# Tuning a helical minibinder against a protein tyrosine phosphatase

The target was a protein tyrosine phosphatase, a type of enzyme that removes phosphate from tyrosine side chains. The binding site was a mostly helical surface, with hydrophobic patches bordered by charged residues and short stretches of loop.

Target sequence: MRTRRKQPDVPAPDSPWSEVVPGLWMGGHEFRGRTGQLEFAVVRDEFDLVQTLLRLPGHGPDPGVEHHVWPIPDGPLDGTQLAGVIRLAEAACEALDGGRRVLVRCYHGYNRSGLVVAHALVRRSHSVEQAIRLIRSRRSPWALHNDLFVDYLRAGLSTARLLEELAE

Starting binder: MSERERRREIISEIAEMARGDPSREDLREIAGQIMGVFFRRKTLEEMIEFLEELIEEMERQGGDPEVIEAIKEIKEELEKKLEEKRQ

Computed backbone of the complex, before any changes:
């Protein structure tokens, strides 16, 4: 049994958000600017839908922007928390089908955002391994560095997709 | 509560949600609960055993046949992975 562990120190991302596939972005609240200083990533109206997995006051989006808030830890998740991840991924895919720009964010835009984005990519016909590679190449080599979430994706995501297909 | 009692509670909750005509939200919750059981670091054998018990209970309660079939497909996928590891 794997016990909960503190996250390793990882480098801050080099950008506030990164486009993984057309219209689907992942990001965080903090990034390293061009001068090497840490800056906040504050969302205003850059996206049509923002999905927030860790909310910080004052970080947006603007009041007219559609905002889904589903706080989850960067650690073990229960079944209800995972059902919400599935719901967010489905909503992201529906928004993309409508030509909308979607941001999925957590603190760095690595692990929790990666979980939702990977699910959305698999729903849109990527394999799990393709989704992981794409996230890491577009956002950061440190994206999805939480082995617990990688284990989720590899062991369980096709399970969730099969049941979602019934609802369609 | 023991681990076996918790598992029986989860199976009972899923079987109840799968009776009748489960909504889209019910199906998301069922998927999440199954993934949550897998998340607790189960071996493939334990995951398969959980799904076997779940299928039996759903069949006993008259669960939605399409949901039961989807869960059987999940079990079959895990059984293939287990056979691959044994070779």
């Amino acid at each position: 049994m794997r016990t909960r562990r503190k996250q390793p120190d990882v480098p801050a991302p080099d950008s506030p958000w990164s486009e993984v596939v057309p219209g689907l972005w992942m990001g965080g609240h903090e990034f390293r600017g061009r001068t090497g200083q840490l800056e906040f990533a504050v969302v205003r109206d850059e996206f049509d839908l923002v999905q927030t997995l860790l909310r910080l006051p004052g970080h947006g989006p603007d009041p007219g922007v559609e905002h889904h808030v589903w706080p989850i830890p960067d650690g073990p998740l229960d079944g209800t928390q995972l059902a919400g991840v599935i719901r967010l991924a489905e909503a992201a895919c529906e928004a993309l089908d409508g030509g909308r720009r979607v941001l999925v964010r957590c603190y760095h835009g690595y692990n929790r955002s990666g979980l939702v984005v990977a699910h959305a990519l698999v729903r849109r016909s990527h394999s799990v391994e393709q989704a992981i590679r794409l996230i890491r190449s577009r956002r950061s080599p440190w994206a999805l560095h939480n082995d617990l979430f990688v284990d989720y994706l590899r062991a369980g995501l096709s399970t969730a997709r099969l049941l979602e297909e019934l609802a369609e | 509560m023991s681990e076996r009692e918790r598992r029986r509670e989860i199976i009972s909750e899923i079987a109840e949600m799968a009776r009748g005509d489960p909504s889209r939200e019910d199906l998301r919750e069922i998927a999440g609960q199954i993934m949550g059981v897998f998340f607790r670091r189960k071996t493939l054998e334990e995951m398969i055993e959980f799904l076997e018990e779940l299928i039996e209970e759903m069949e006993r309660q008259g669960g939605d046949p399409e949901v039961i079939e989807a869960i059987k497909e999940i079990k079959e996928e895990l059984e293939k992975k287990l056979e691959e590891k044994r070779q």

The 87-residue binder met this site with its second and fourth helices. Each mutant was built on the best design so far, the current lead, and compared with it. All structures and outcomes here are computational predictions, not measurements, with each effect on binding judged from how the modelled interface scored.

## 1. E25Y

The binder's Glu25, in helix 2, formed a salt bridge with the target's Arg87. With tyrosine there, the mutant scored level with the starting design, which remained the lead. Tyr25 found no stable partner, and a few other contacts slipped, but the binder's Asp26 and Glu29 paired with Arg87 and probably compensated.

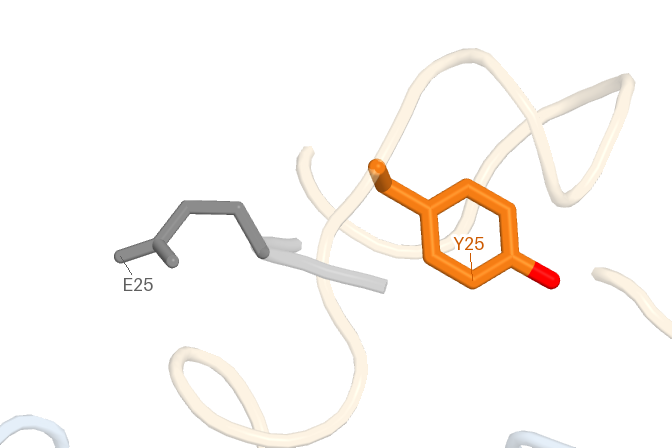
E25Y with the old binder overlaid on the new pose, the old side chain gray and the new one orange; target residues, blue in these close-ups, are too distant to appear. The close-ups each come from a single predicted structure, whose polar contacts are dashed; a bond that most other predictions lack is treated as absent in the text.

## 2. A31G and A70L

Ala31, in helix 2, packed against the target's Ala160 and Leu163, while Ala70, in helix 4, touched its Leu166. The double mutant scored below the current lead and could not be docked with confidence. Glycine may have loosened the helix, or leucine may have crowded the interface, but the two effects could not be separated.

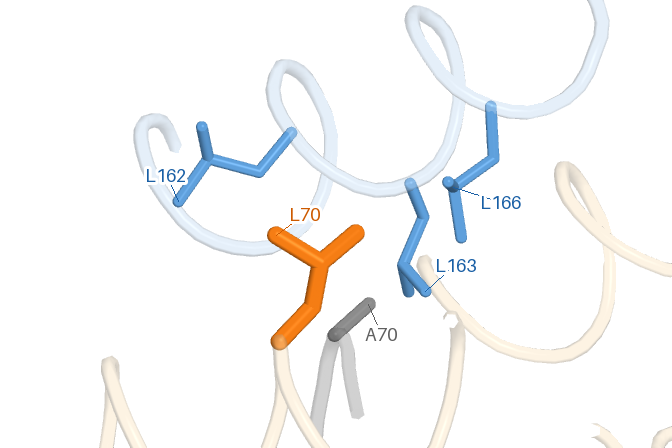
A70L beside the target's Leu162, Leu163 and Leu166.

## 3. A70P

Here Ala70, the contact with the target's Leu166, was replaced alone. Predicted binding was weaker, and no reliable pose emerged. Proline lacks the amide hydrogen needed for helical hydrogen bonding, so it probably distorted helix 4.

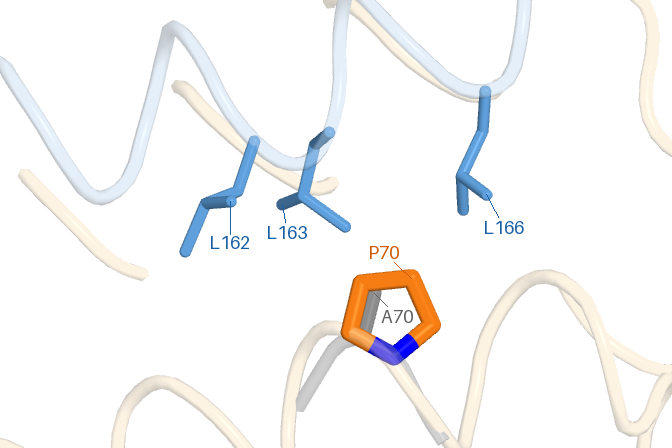
A70P overlaid on the earlier design's pose, with the target's Leu162, Leu163 and Leu166.

## 4. M35P

Met35 reached from helix 2 to the target's Ile86, Gly156 and Ala160. The proline mutant scored below the current lead, and its position on the target was uncertain. The substitution likely both bent the helix and removed a long hydrophobic side chain that covered those residues.

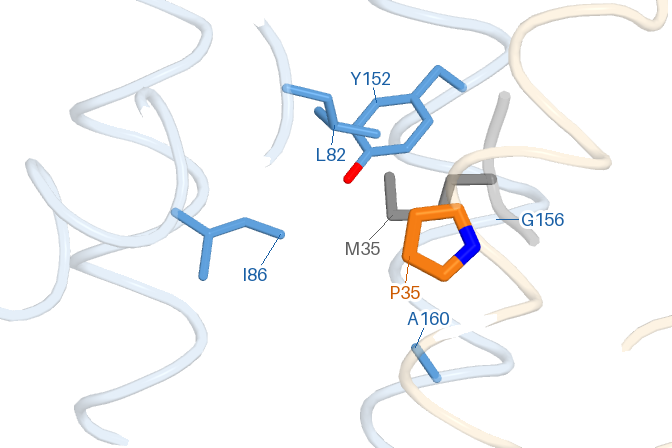
M35P with the target's Leu82, Ile86, Tyr152, Gly156 and Ala160.

## 5. E29L and F39M

Both positions lay in helix 2. Glu29 hydrogen-bonded to the target's Thr80, and Phe39 packed against its Pro76, Leu77, Leu148 and Tyr152. Predicted binding was stronger, and the pair became the current lead.

Leu29 only grazed the target's Ala83, while Met39 settled against Leu148, Phe149 and Tyr152. The binder's Gln33 lost touch with the target's Gly79. A flexible methionine may have fitted better than a rigid ring, though this mutant alone could not credit either substitution.

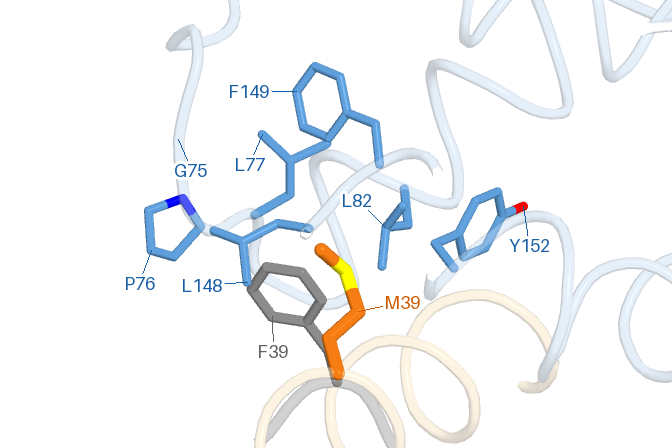
F39M among target residues including Pro76, Leu77, Leu148, Phe149 and Tyr152.

## 6. I71V

Ile71, in helix 4, had no lasting contact with the target. Shortening it to valine left the score essentially unchanged, and the lead stood. Val71 also stayed off the target, which probably explains the tolerance, although the binder's Glu66 now touched the target's Leu166.

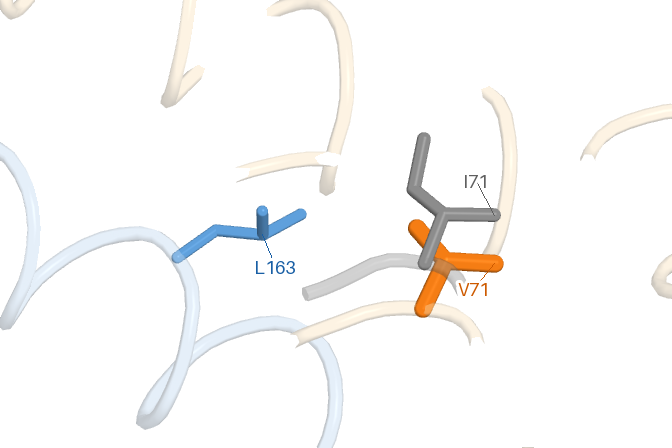
I71V near the target's Leu163.

## 7. E25H

This substitution put histidine in place of Glu25, the salt-bridge partner of the target's Arg87. The mutant scored below the current lead. His25 made no stable contact, and the binder's Arg28 left the target's Ile86. Tyrosine had broken the same bridge at no apparent cost, but Glu29 had helped cover for it. With leucine now at 29, that backup was gone, which may explain the difference.

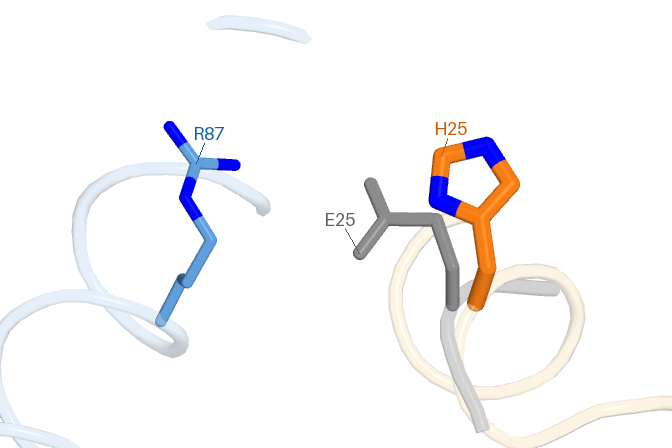
E25H and the target's Arg87.

## 8. M39Q

Met39 lay against the target's Leu148, Phe149 and Tyr152. Glutamine scored above it and was carried forward. Gln39 kept Leu148 and Tyr152 but released Phe149, while the binder's Met35 reached the target's His119 and Phe38 gained its Ala155. Glutamine has a similar reach to methionine, and its polar tip may have suited a partly exposed position.

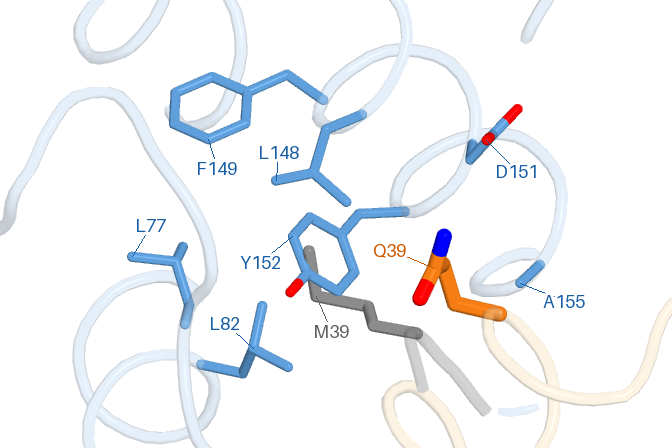
M39Q with target residues including Leu148, Phe149, Asp151 and Tyr152.

## 9. G36E

Gly36, in helix 2, just brushed the target's Leu82. With glutamate, predicted binding was stronger, making this mutant the current lead. Glu36 packed against the target's Asp78 and hydrogen-bonded to the backbone of Gly79, while the binder's Met35 let go of His119. The new hydrogen bond probably helped, as might glutamate's greater preference for helices.

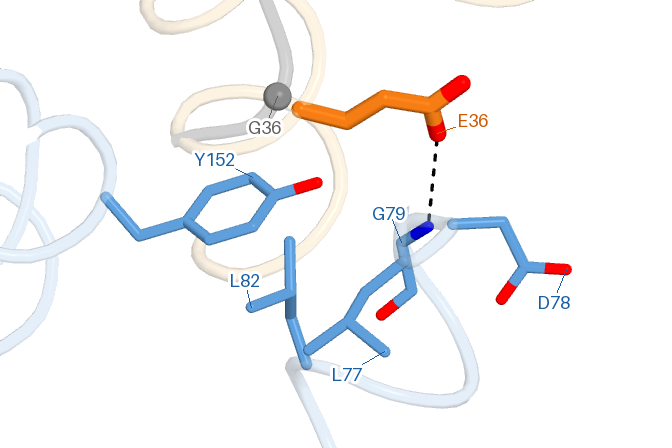
G36E beside the target's Leu77, Asp78, Gly79, Leu82 and Tyr152.

## 10. E36D

Aspartate kept the charge but shortened the side chain that touched the target's Asp78 and bonded to Gly79. This mutant scored far below the current lead. Asp36 still met Asp78, but the backbone hydrogen bond was gone. The shorter acid probably sat near a like charge without the bond that had made this worthwhile.

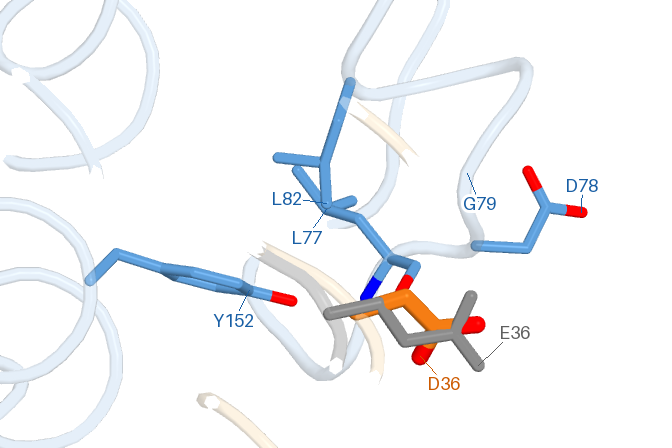
E36D beside the target's Leu77, Asp78, Gly79, Leu82 and Tyr152.

## 11. D21S

Asp21 sat in a binder loop with no persistent target contact. Serine made no appreciable difference to predicted binding and was not kept. It made no stable contact either, so the charge here seemed unimportant to the interface.

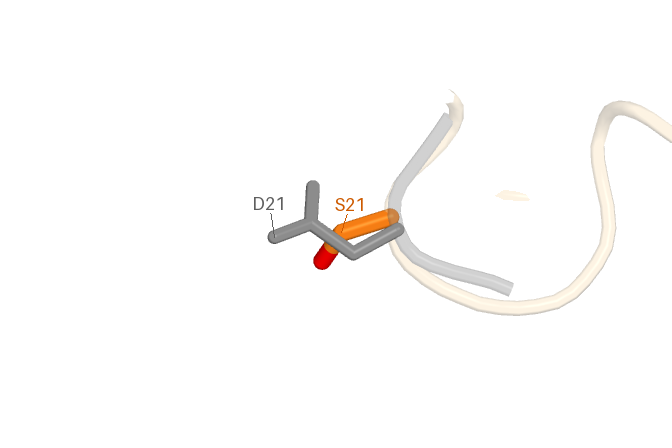
D21S, with no target residue near enough to be drawn.

## 12. F38N

Phe38, in helix 2, rested on the target's Ala155. The asparagine mutant scored on a par with the current lead, which stayed in place. Asn38 hydrogen-bonded to the backbone of Ala155, and the binder's Ile74 picked up the target's Leu162. These gains may have offset the loss of the ring.

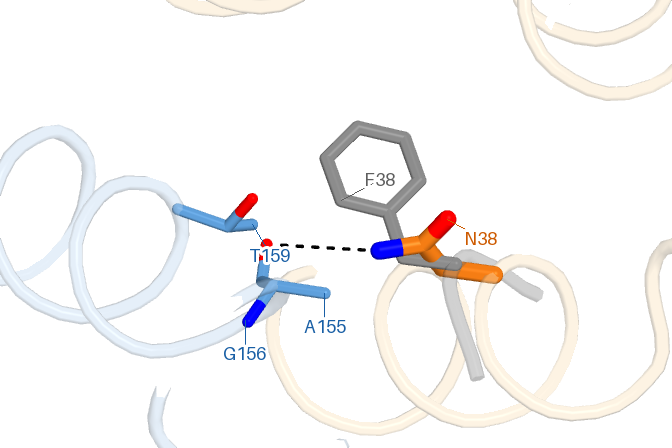
F38N with the target's Ala155, Gly156 and Thr159.

## 13. E66V

Glu66, in helix 4, only skimmed the target's Leu166. Predicted binding held steady with valine, and the lead was unchanged. Val66 packed against Leu166, and the binder's Met35 regained the target's His119. Extra hydrophobic contact at this edge apparently added little.

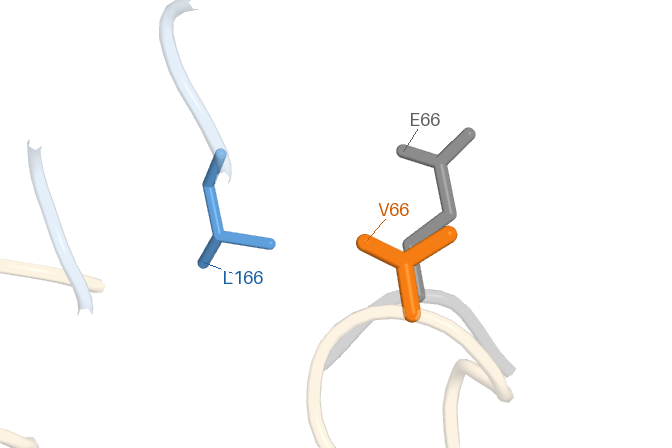
E66V and the target's Leu166.

## 14. I34T

Ile34, in helix 2, packed against the target's Thr159. Threonine scored about the same and was not adopted. Thr34 preserved the contact, suggesting that a smaller, more polar branched side chain was enough here.

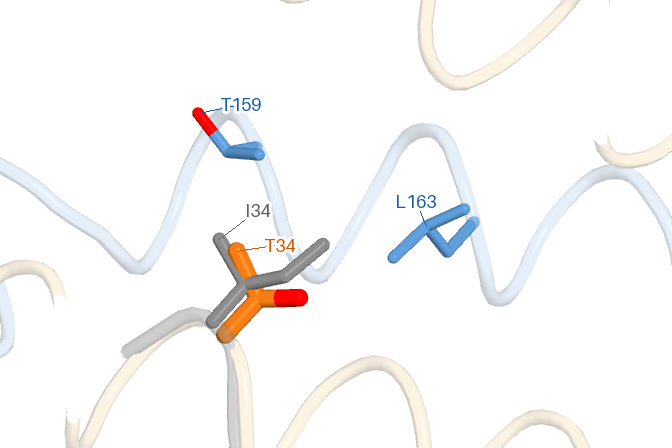
I34T with the target's Thr159 and Leu163.

## 15. E66L and E77Y

These helix 4 glutamates lay at the fringe, Glu66 glancing off the target's Leu166 and Glu77 off its Leu162. Together, the substitutions gave weaker predicted binding. Leu66 remained marginal and Tyr77 had no stable partner, although the binder's Leu27 and Ile30 gained the target's Leu163, and Ile74 its Leu162. The contacts did not explain the decline, and neither substitution could be singled out.

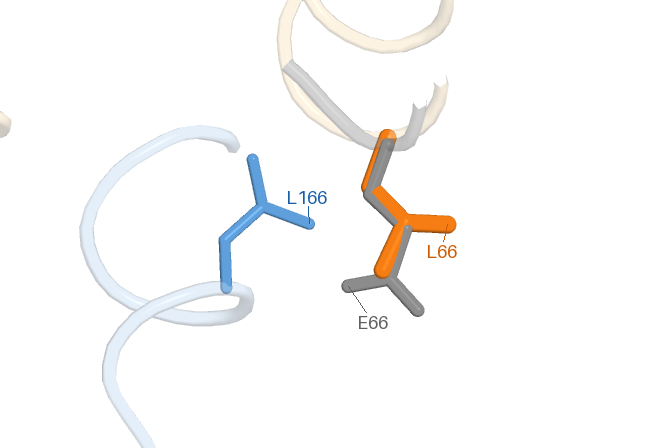
E66L and the target's Leu166.

## 16. A31P

Ala31 sat midway along helix 2, against the target's Ala160 and Leu163. Predicted binding was much weaker with proline. Pro31 kept those contacts and added the target's Ile86 and Thr159, while the binder's Ile30 and Gln39 also found new partners. Helix strain probably outweighed these gains, perhaps aided by repulsion as the binder's Arg28 moved near the target's Arg87.

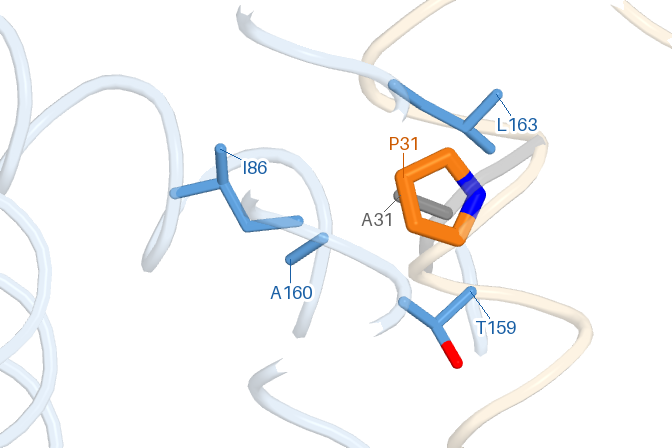
A31P among the target's Ile86, Thr159, Ala160 and Leu163.

## 17. R28G

Arg28, in helix 2, packed along the target's Ile86 and Arg87 and formed a salt bridge with its Glu90. The glycine mutant fell far below the current lead. Gly28 merely grazed Ala83 and Ile86. The binder's Glu25 also lost its bridge to Arg87, and Gln39 left Leu148. Removing arginine likely cost packing, charge pairing and helix stability at once.

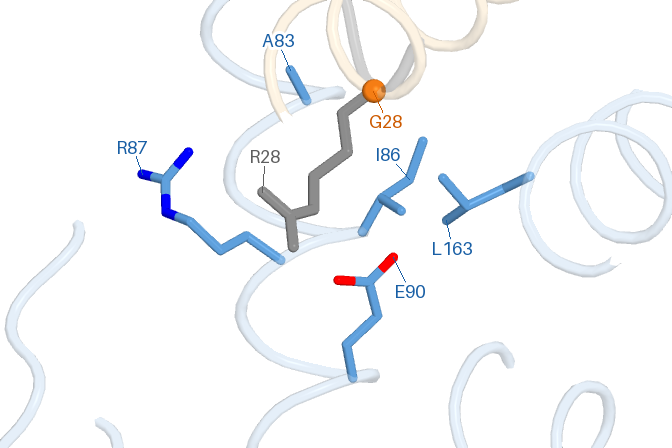
R28G with the target's Ala83, Ile86, Arg87, Glu90 and Leu163.

## 18. L29E

Leu29, by now packed against the target's Ala83, was returned to the original glutamate. The reversion scored below the current lead. Glu29 touched and hydrogen-bonded to the target's Thr80 again, and the binder's Arg24 moved away from the like-charged Arg123, yet neither change was enough. In this background, hydrophobic contact with Ala83 seemed worth more than an exposed hydrogen bond.

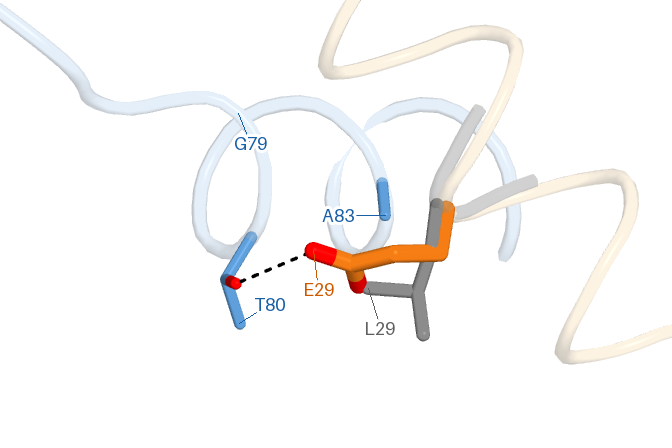
L29E near the target's Gly79, Thr80 and Ala83.

## The final design

The best design was mutant 9, carrying E29L, G36E and F39Q, the last reached by way of methionine. It scored far above the starting binder, and its interface was predicted with confidence.

Final binder: MSERERRREIISEIAEMARGDPSREDLRLIAGQIMEVFQRRKTLEEMIEFLEELIEEMERQGGDPEVIEAIKEIKEELEKKLEEKRQ

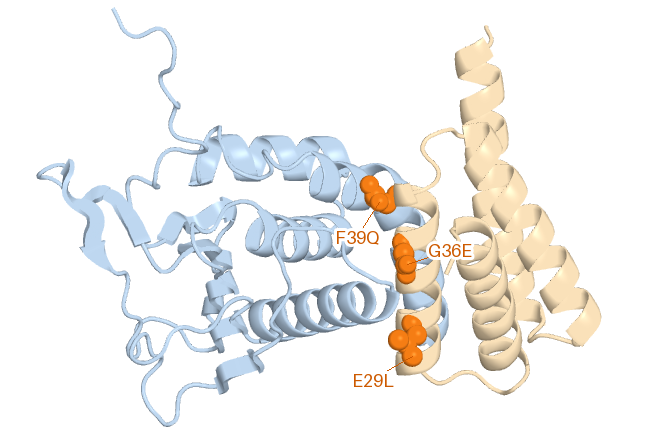
The final complex, with the target pale blue, the binder pale orange and the side chains that differ from the start as orange spheres.

## What this target wants

The predictions favored an intact helix 2 carrying most of the interface. At one end, the binder's Arg28 supplied packing and a positive charge for the target's Glu90, while acidic Glu25 paired with Arg87. In the middle, the models favored leucine at 29 against the target's Ala83, and retained a small alanine at 31 against Ala160 and Leu163 and a long hydrophobic methionine at 35 against Leu82, Tyr152 and Gly156.

At the far end, binder position 36 did best with glutamate, long enough to reach the target's Gly79 backbone. Position 39 preferred glutamine to methionine beside Leu148 and Tyr152. In the final model, the binder's Leu27, Val67 and Ala70 also covered the target's Leu166, and Lys42 paired with Asp151. Binder positions 21, 34, 38, 66 and 71 each tolerated a substitution without benefit.

The predictions argued against proline in the contacting helices, glycine at 28, aspartate at 36, and leaving the target's Arg87 without an acidic partner. Extra contacts alone did not ensure stronger predicted binding, which seemed to depend on side chains of suitable length and chemistry on an undistorted helix.